Client: What surface does my nanobody cover on its target, a WYL domain-containing protein from Sphingomonadales? Here are the sequences.

Target: MLFENDNGAETALREGIARKRCVSAVYNKRTVIVAPHQMFERHGDLFVRGVTVEIDGQKPREAKMGTFKLAGLKDVEITRKLFRPQADLLAAAEPHAADNVLTAVS

Starting nanobody: QVQLVESGGGLVQAGDSLTLSCAASGRTDDIIRMGWFRQHPGKEREFVASIVWVSGRTYYADSVKGRFTISRDDVKNMVYLQMNSLKPEDTAVYYCAARALGRPPHLPGNVDYWGQGTQVTVSS

Predicted starting complex, target first:
């Protein structure tokens, strides 16, 4: 039984960035909870830089800033879980010259 | 562990209004989306309306757009379905539904918790 929804990954991620709320998604057939920090375009594709806080209900050993292609994320939903931006991890993620940043945590 | 309890169902006449309520309890901070489904006699449950908890964004089945309004009270962990201009075709058992974190991996868009249902009967 499915909720009928507009599964707009871009909308949920933009809201997550703006509100500093984690999103849930299916990525590589696993359920992830991600703290989205920055959305950018590279060569016509949308990406989000974010810290994965859970994978299939388990917390990763280390906090890492990952890069997720939006097209590879399914069932993206904003959650109530707040996060504090990890500016050092974002800064260390070295942008490509081709990256066009659309929005980021302030 | 989230529990959902519906109330407000009953017998009304065509053209009347009715408000359904759903109280959520337990691990309510895990709730990310709530909504309503309904089941007509002899048929499968069908989507009626949903609300994304954080944003308040709402979605409706085409058959109820303009007549039904979903809302929430995040302090009380309540969800409401205001049903206006009721028709005999709206006769069904209405179920509160929730999607929440903290469950094993599930299919996209799945409902994680259901209420017991409340009967709405609309007579001519």
């Amino acid at each position: 039984m499915l909720f009928e929804n507009d599964n707009g990954a871009e909308t949920a991620l933009r809201e997550g960035i703006a509100r500093k709320r984690c999103v849930s998604a299916v990525y590589n057939k696993r359920t992830v909870i991600v703290a989205p920090h920055q959305m950018f375009e590279r060569h016509g594709d949308l990406f989000v830089r974010g810290v994965t806080v859970e994978i299939d209900g388990q917390k990763p050993r280390e906090a890492k800033m990952g890069t997720f292609k939006l097209a590879g994320l399914k069932d993206v939903e904003i959650t109530r879980k707040l996060f504090r931006p990890q500016a050092d991890l974002l800064a260390a993620a070295e942008p490509h010259a081709a990256d066009n940043v659309l929005t980021a945590v302030s | 562990q989230v529990q959902l309890v519906e109330s407000g169902g009953g017998l009304v006449q065509a053209g009347d209004s009715l408000t359904l309520s759903c109280a959520a309890s337990g691990r309510t901070d895990d709730i990310i989306r709530m909504g309503w489904f309904r089941q007509h006699p002899g048929k499968e449950r069908e989507f009626v309306a949903s609300i994304v908890w954080v944003s308040g964004r709402t979605y409706y089945a085409d058959s109820v757009k303009g007549r039904f309004t979903i809302s929430r009270d995040d302090v009380k962990n309540m969800v409401y379905l205001q049903m206006n201009s009721l028709k005999p075709e709206d006769t069904a058992v209405y179920y509160c539904a929730a999607r929440a974190l903290g469950r094993p991996p599930h299919l996209p868009g799945n409902v994680d918790y259901w209420g017991q249902g409340t009967q709405v009967t609309v007579s001519s």

Consultant: It covers the target's N-terminal tail, one side of a helix, and a loop running from Asp75 to Arg80, a mix of hydrophobic and charged residues. Numbering is sequential along each chain, not an antibody scheme. The structures are computed, and every effect on binding is a model's judgment of the interface rather than a measurement.

Client: The first round makes two replacements in the binder's CDR1, D29I and I31T. What happens?

Consultant: The modelled interaction is about as strong as before, so the starting design remains the incumbent. Binder Asp29 forms a salt bridge with target Arg80, whereas isoleucine just rests against it. Binder Ile31 only grazes that arginine, but threonine hydrogen-bonds to it through both backbone and side chain. The loss and gain may cancel.

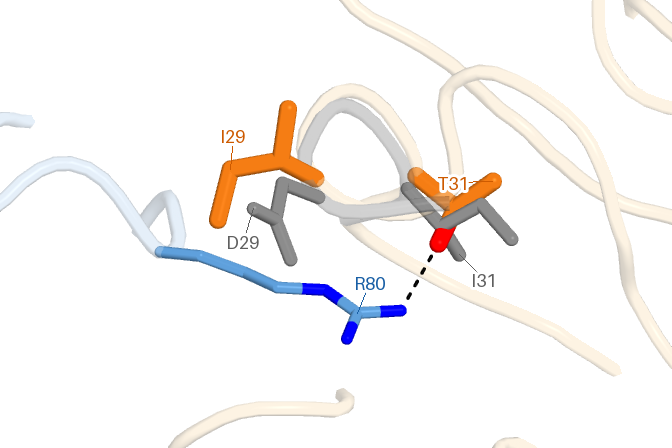
D29I and I31T beside target Arg80, with old side chains gray, new ones orange and target residues blue. Throughout, dashed lines are the polar contacts of just the one model drawn; the discussion ignores those that don't recur across predictions.

Client: What about V54W, in CDR2?

Consultant: That design is far less likely to bind, by the model. Binder Val54 nestles among target Arg19, Arg21, Ile78 and Arg80, and with tryptophan no reliable binding arrangement emerges. The large ring system probably cannot fit a space that suits valine.

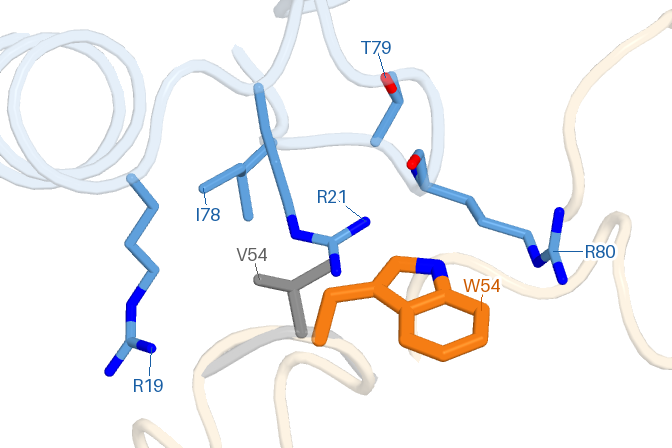
V54W with target Arg19, Arg21, Ile78, Thr79 and Arg80.

Client: And R33P, in CDR1?

Consultant: It is predicted to diminish binding sharply. Binder Arg33 lies against target Phe3 and Asn5 and forms a salt bridge with target Glu77. With proline, the model cannot place the nanobody with confidence. Proline has neither the reach nor the charge, and it may also distort the backbone.

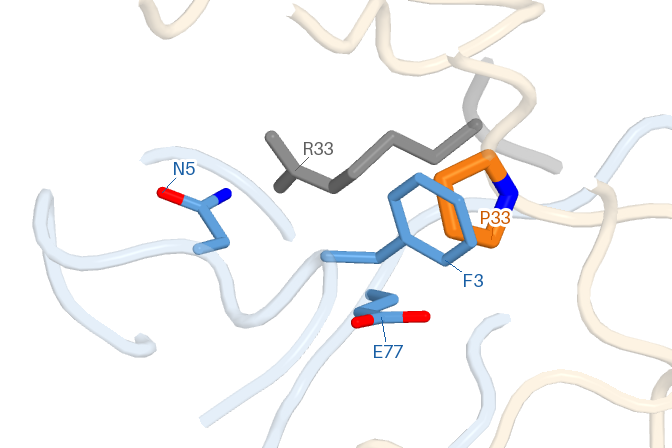
R33P with target Phe3, Asn5 and Glu77.

Client: How does S55N in CDR2 fare together with P108Y in CDR3?

Consultant: The pair comes out behind in the prediction. Binder Ser55 brushes target Glu15 and Arg19, while asparagine contacts Glu15 and hydrogen-bonds to it. Binder Pro108 sits against target Asp75, but tyrosine gives that up and only skims target Met1. A few new contacts elsewhere evidently don't compensate, and this round cannot apportion the blame.

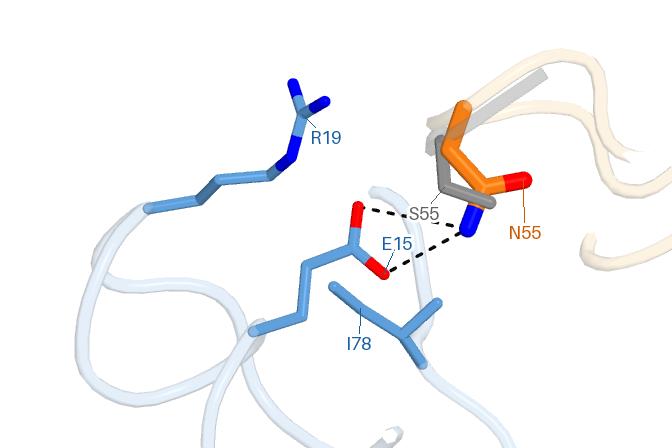
S55N with target Glu15, Arg19 and Ile78.

Client: What does V54E do?

Consultant: It underperforms badly in silico. The binder valine's contacts with target Ile78 and the three arginines give way to a complex the model cannot settle. An acid looks attractive near arginines, but their stems are hydrophobic, and burying a charge there may be costly. Taken with the tryptophan result, this suggests a need for something compact and nonpolar.

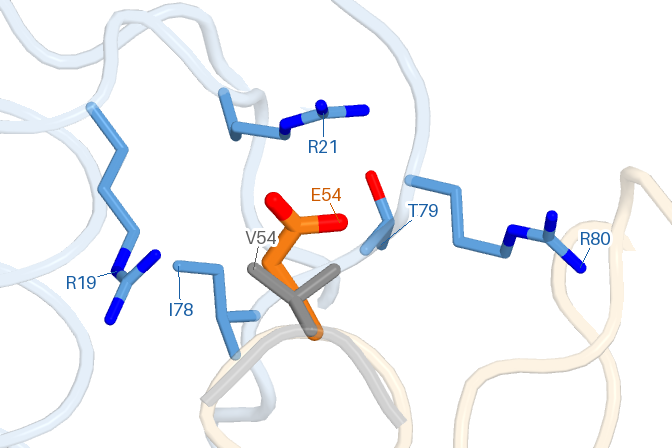
V54E laid onto the earlier design's pose, with target Arg19, Arg21, Ile78 and Arg80.

Client: Suppose the replacements are Y59F in CDR2 and P108S in CDR3.

Consultant: Predicted binding hardly moves, and the incumbent stays. Binder Tyr59 touches target Asn5, and phenylalanine touches target Asp6 instead. Serine at binder position 108 drops proline's contact with target Asp75, while binder Asn110 picks up target Leu2. Neither the tyrosine hydroxyl nor the proline seems essential.

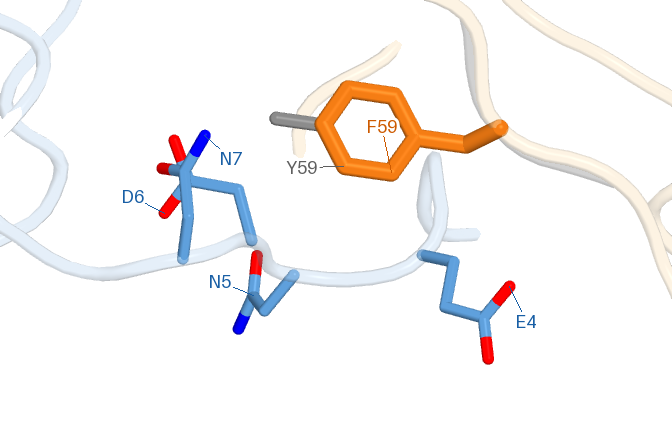
Y59F with target Glu4, Asn5, Asp6 and Asn7.

Client: What is the effect of V111I, in CDR3?

Consultant: It draws level in the prediction and isn't kept. Binder Val111 contacts target Phe3 and makes a backbone hydrogen bond with target Met1. Isoleucine leans on both, but the backbone bond passes to binder Asn110, which also engages target Leu2 and Phe3. The hold on the tail looks rearranged more than improved.

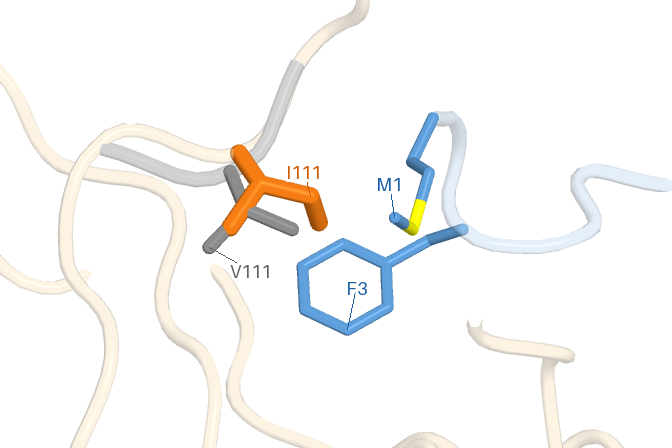
V111I with target Met1 and Phe3.

Client: And L107M, in the same loop?

Consultant: The design is about as likely to bind, by the model, so the incumbent stands. Binder Leu107 has no lasting contact with the target, and methionine scarcely reaches target Asp75. Binder Tyr59 gains a hydrogen bond to target Asp6 and binder Asn110 meets target Leu2, without evident benefit.

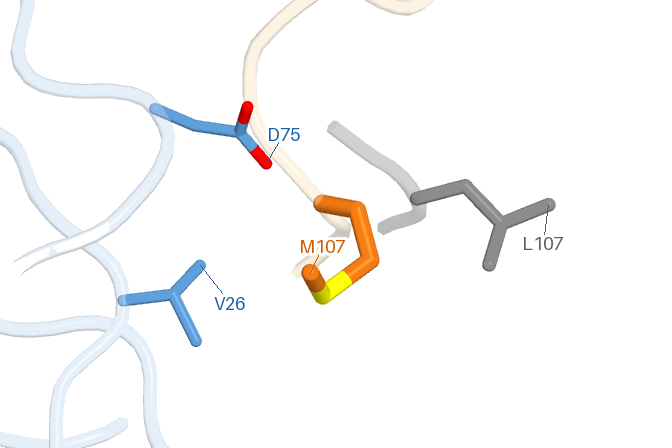
L107M with target Val26 and Asp75.

Client: What comes of V52A in CDR2 with D112N in CDR3?

Consultant: The modelled interaction gets much weaker. Binder Val52 just grazes target Ile78, alanine just grazes target Glu77, and neither side chain at binder position 112 holds the target. Elsewhere some contacts form, while binder Phe37 loses target Leu2 and binder Val54 loses target Arg21. The direct contacts don't explain so large a drop. Either original residue might support the shape of its loop.

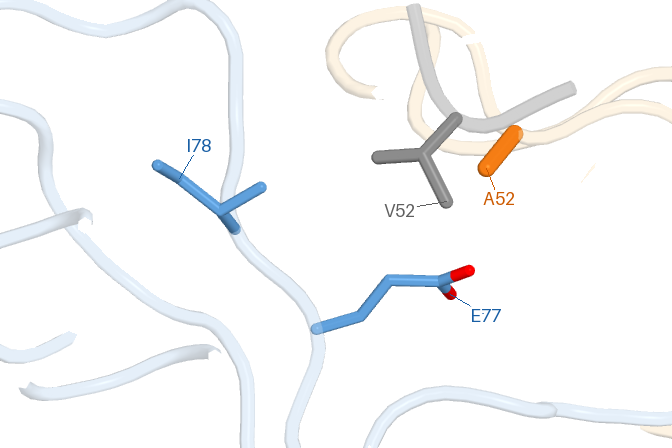
V52A with target Glu77 and Ile78.

Client: How about L101F, in CDR3?

Consultant: That replacement underperforms in silico. Binder Leu101 rests on target Thr79, and phenylalanine reaches both Thr79 and target Ile33. The extra contact doesn't pay, perhaps because a broad, rigid ring fits this spot awkwardly.

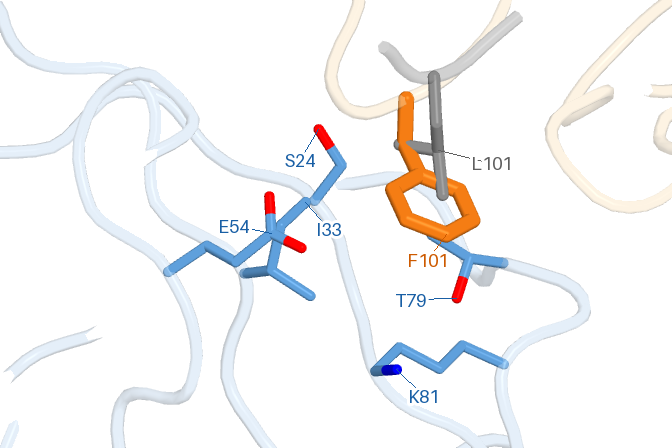
L101F with target Ser24, Ile33, Glu54 and Thr79.

Client: What happens with A98R, at the base of CDR3?

Consultant: It is predicted to diminish binding. Alanine and arginine alike make only glancing contact with target Phe3, and binder Leu101 gains target Ile33, so the contacts offer no explanation. A long, charged side chain may crowd the base of the loop.

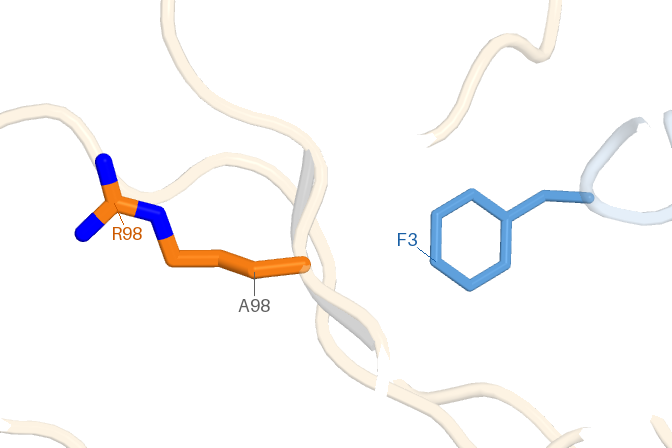
A98R with target Phe3.

Client: And L107I with G109A, both in CDR3?

Consultant: The modelled interaction is essentially unchanged, so neither is carried forward. Binder position 107 stays clear of the target. The backbone of binder Gly109 hydrogen-bonds to target Phe3 and Asp75, whereas alanine only brushes target Met1 and Leu2. Those bonds appear dispensable, perhaps because this stretch can settle in several ways.

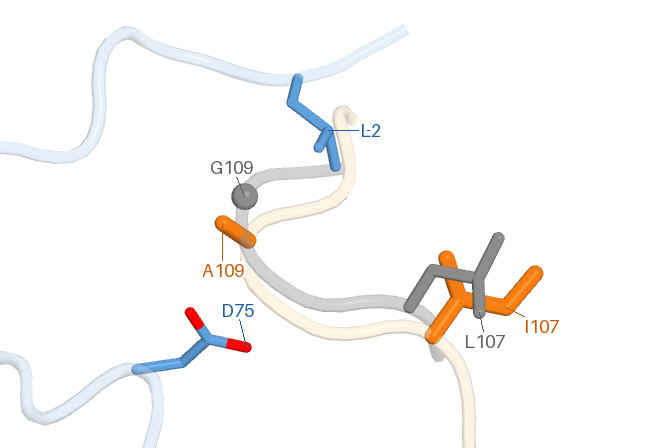
L107I and G109A with target Leu2 and Asp75.

Client: What does Y59I do, in CDR2?

Consultant: It comes out ahead in the prediction and becomes the incumbent. Where binder Tyr59 touches target Asn5, isoleucine lies against target Glu4 and Asp6, and binder Arg57 gains a salt bridge with Asp6. Since phenylalanine brought no gain in its paired round, a smaller, branched side chain may be what lets this acidic stretch settle.

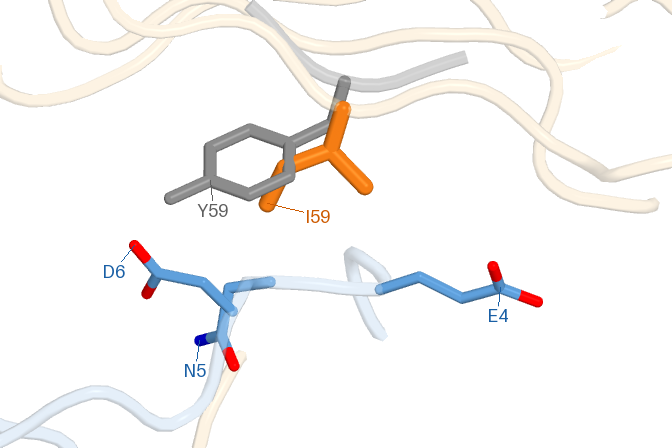
Y59I with target Glu4, Asn5 and Asp6.

Client: How does W53E, also in CDR2, compare?

Consultant: The design is less likely to bind than the incumbent, by the model. Binder Trp53 lies against target Arg80, and glutamate forms a salt bridge with it instead. However, binder Thr28 loses its backbone hydrogen bond to that arginine and binder Asp29 loses its salt bridge. The tryptophan probably holds Arg80 where CDR1 can reach it.

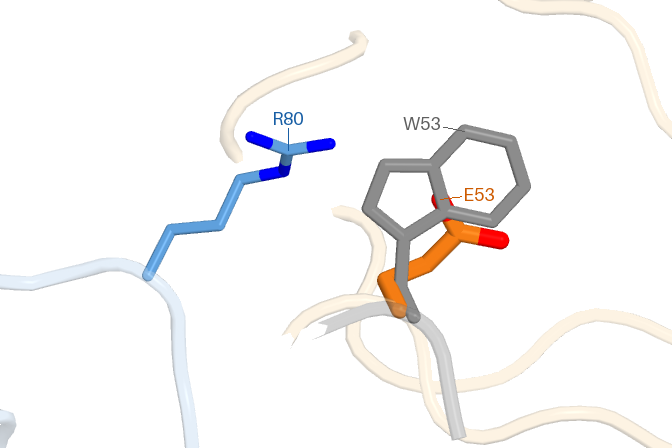
W53E with target Arg80.

Client: What about R33K in CDR1 together with A97L in CDR3?

Consultant: The pair is predicted to boost binding, and both join Y59I in the new incumbent. The binder's lysine keeps arginine's contact with target Phe3 and its salt bridge with target Glu77. Binder position 97 still touches Phe3, now with a larger hydrophobic side chain that may enclose the ring better. Binder Asn110 gains a hydrogen bond to target Ser24, while binder Phe47 lets go of the tail and binder Val54 loses target Arg19. Neither replacement can be credited alone.

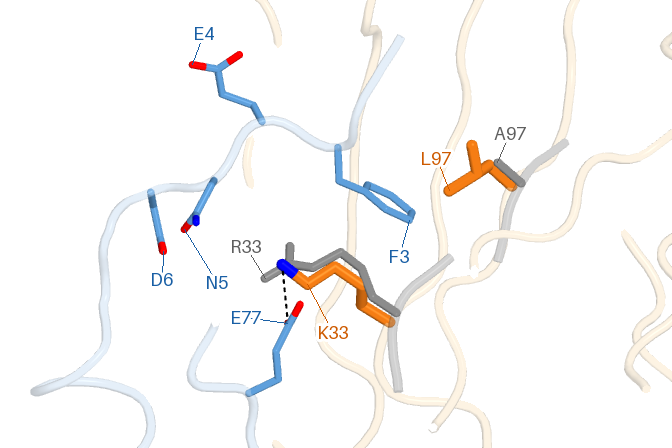
R33K and A97L with target Phe3, Glu4, Asn5, Asp6 and Glu77.

Client: And S55N by itself?

Consultant: The modelled interaction gets weaker. In this incumbent, binder Ser55 already hydrogen-bonds to target Glu15. Asparagine keeps the bond and adds some packing, but binder Arg57 loses target Thr11. The extra bulk may nudge CDR2 against the helix, which would also fit the earlier paired result.

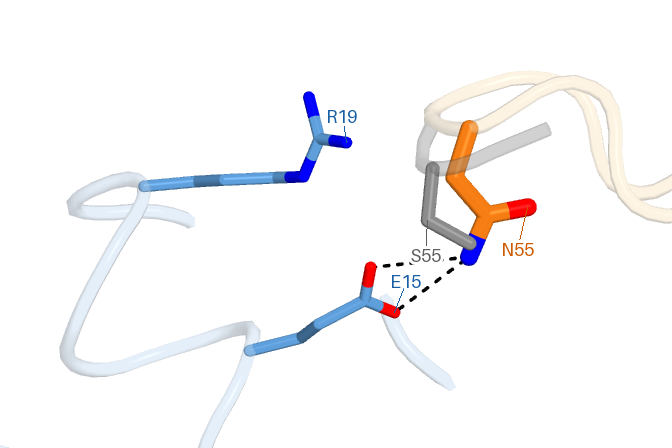
S55N with target Glu15 and Arg19.

Client: What follows from A98L with R99P, in CDR3?

Consultant: That design falls far behind in the prediction. Binder Arg99 lies on target Phe3 and forms a salt bridge with target Glu77, and binder Ala98 grazes Phe3. Neither new residue keeps a stable contact. The nanobody shifts, and despite some new contacts, binder Lys33 loses Phe3, binder Phe37 loses target Leu2 and binder Asp29 loses its bridge to target Arg80. Removing the arginine is a plausible cause, though the leucine may contribute.

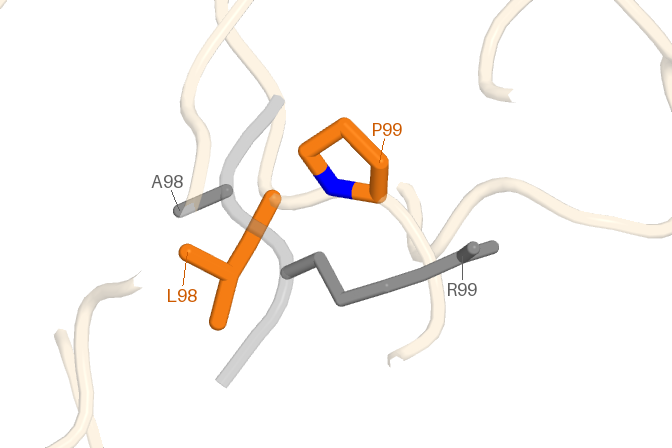
A98L and R99P, with the old binder laid onto the new pose and no target residue close enough to draw.

Client: How does L101I fare?

Consultant: It outperforms the incumbent in silico and takes its place. Binder Leu101 by now only skims target Ser24, Ile33 and Thr79, whereas isoleucine sits firmly against Ile33 and Thr79. Phenylalanine reached the same two residues and did worse, so isoleucine's compact, branched shape probably matters. Target Arg80 also gains a hydrogen bond from binder Asn77 while losing its bridge to binder Asp29.

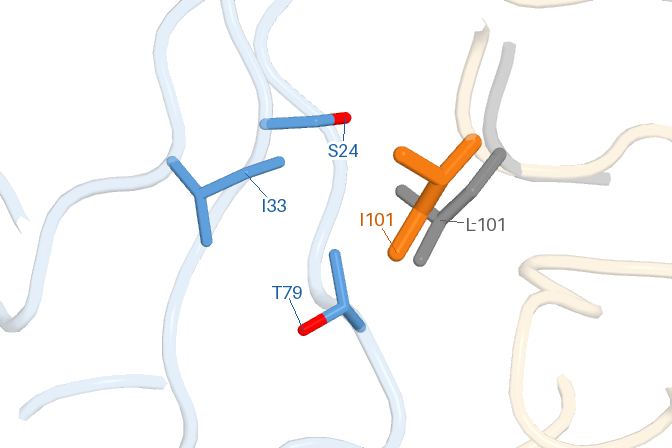
L101I with target Ser24, Ile33 and Thr79.

Client: Which design is best overall?

Consultant: The one carrying R33K, Y59I, A97L and L101I. It comes out far ahead of the starting nanobody in the prediction, with a confidently modelled interface.

Final nanobody: QVQLVESGGGLVQAGDSLTLSCAASGRTDDIIKMGWFRQHPGKEREFVASIVWVSGRTIYADSVKGRFTISRDDVKNMVYLQMNSLKPEDTAVYYCLARAIGRPPHLPGNVDYWGQGTQVTVSS

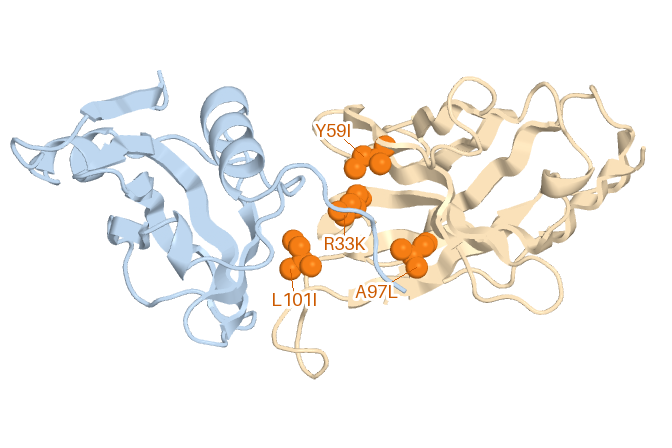
The whole final complex, with the target pale blue, the binder pale orange and side chains that differ from the start as orange spheres.

Client: So what does this target want from a binder?

Consultant: The predictions favor enclosing target Phe3 with hydrophobic surface, here from binder Phe37, Leu97 and the stems of Lys33 and Arg99. Those two positive side chains also pair with target Glu77, and binder Arg57 pairs with target Glu15. Target Arg80 suits an aromatic partner, binder Trp53, with polar groups nearby, such as the backbone of binder Thr28 and framework Asp74 and Asn77.

Elsewhere the model prefers compact, branched side chains: binder Val54 against target Arg21, Ile78 and Arg80, binder Ile59 beside target Asp6, and binder Ile101 on target Ile33 and Thr79. Binder positions 107 to 111 tolerate several modest replacements.

The predictions argue against tryptophan or glutamate at binder position 54, glutamate at 53, proline at 33, asparagine at 55, arginine at 98 and phenylalanine at 101. They also disfavor the pairs V52A with D112N and A98L with R99P. On this surface, an added contact or salt bridge is no guarantee of stronger predicted binding.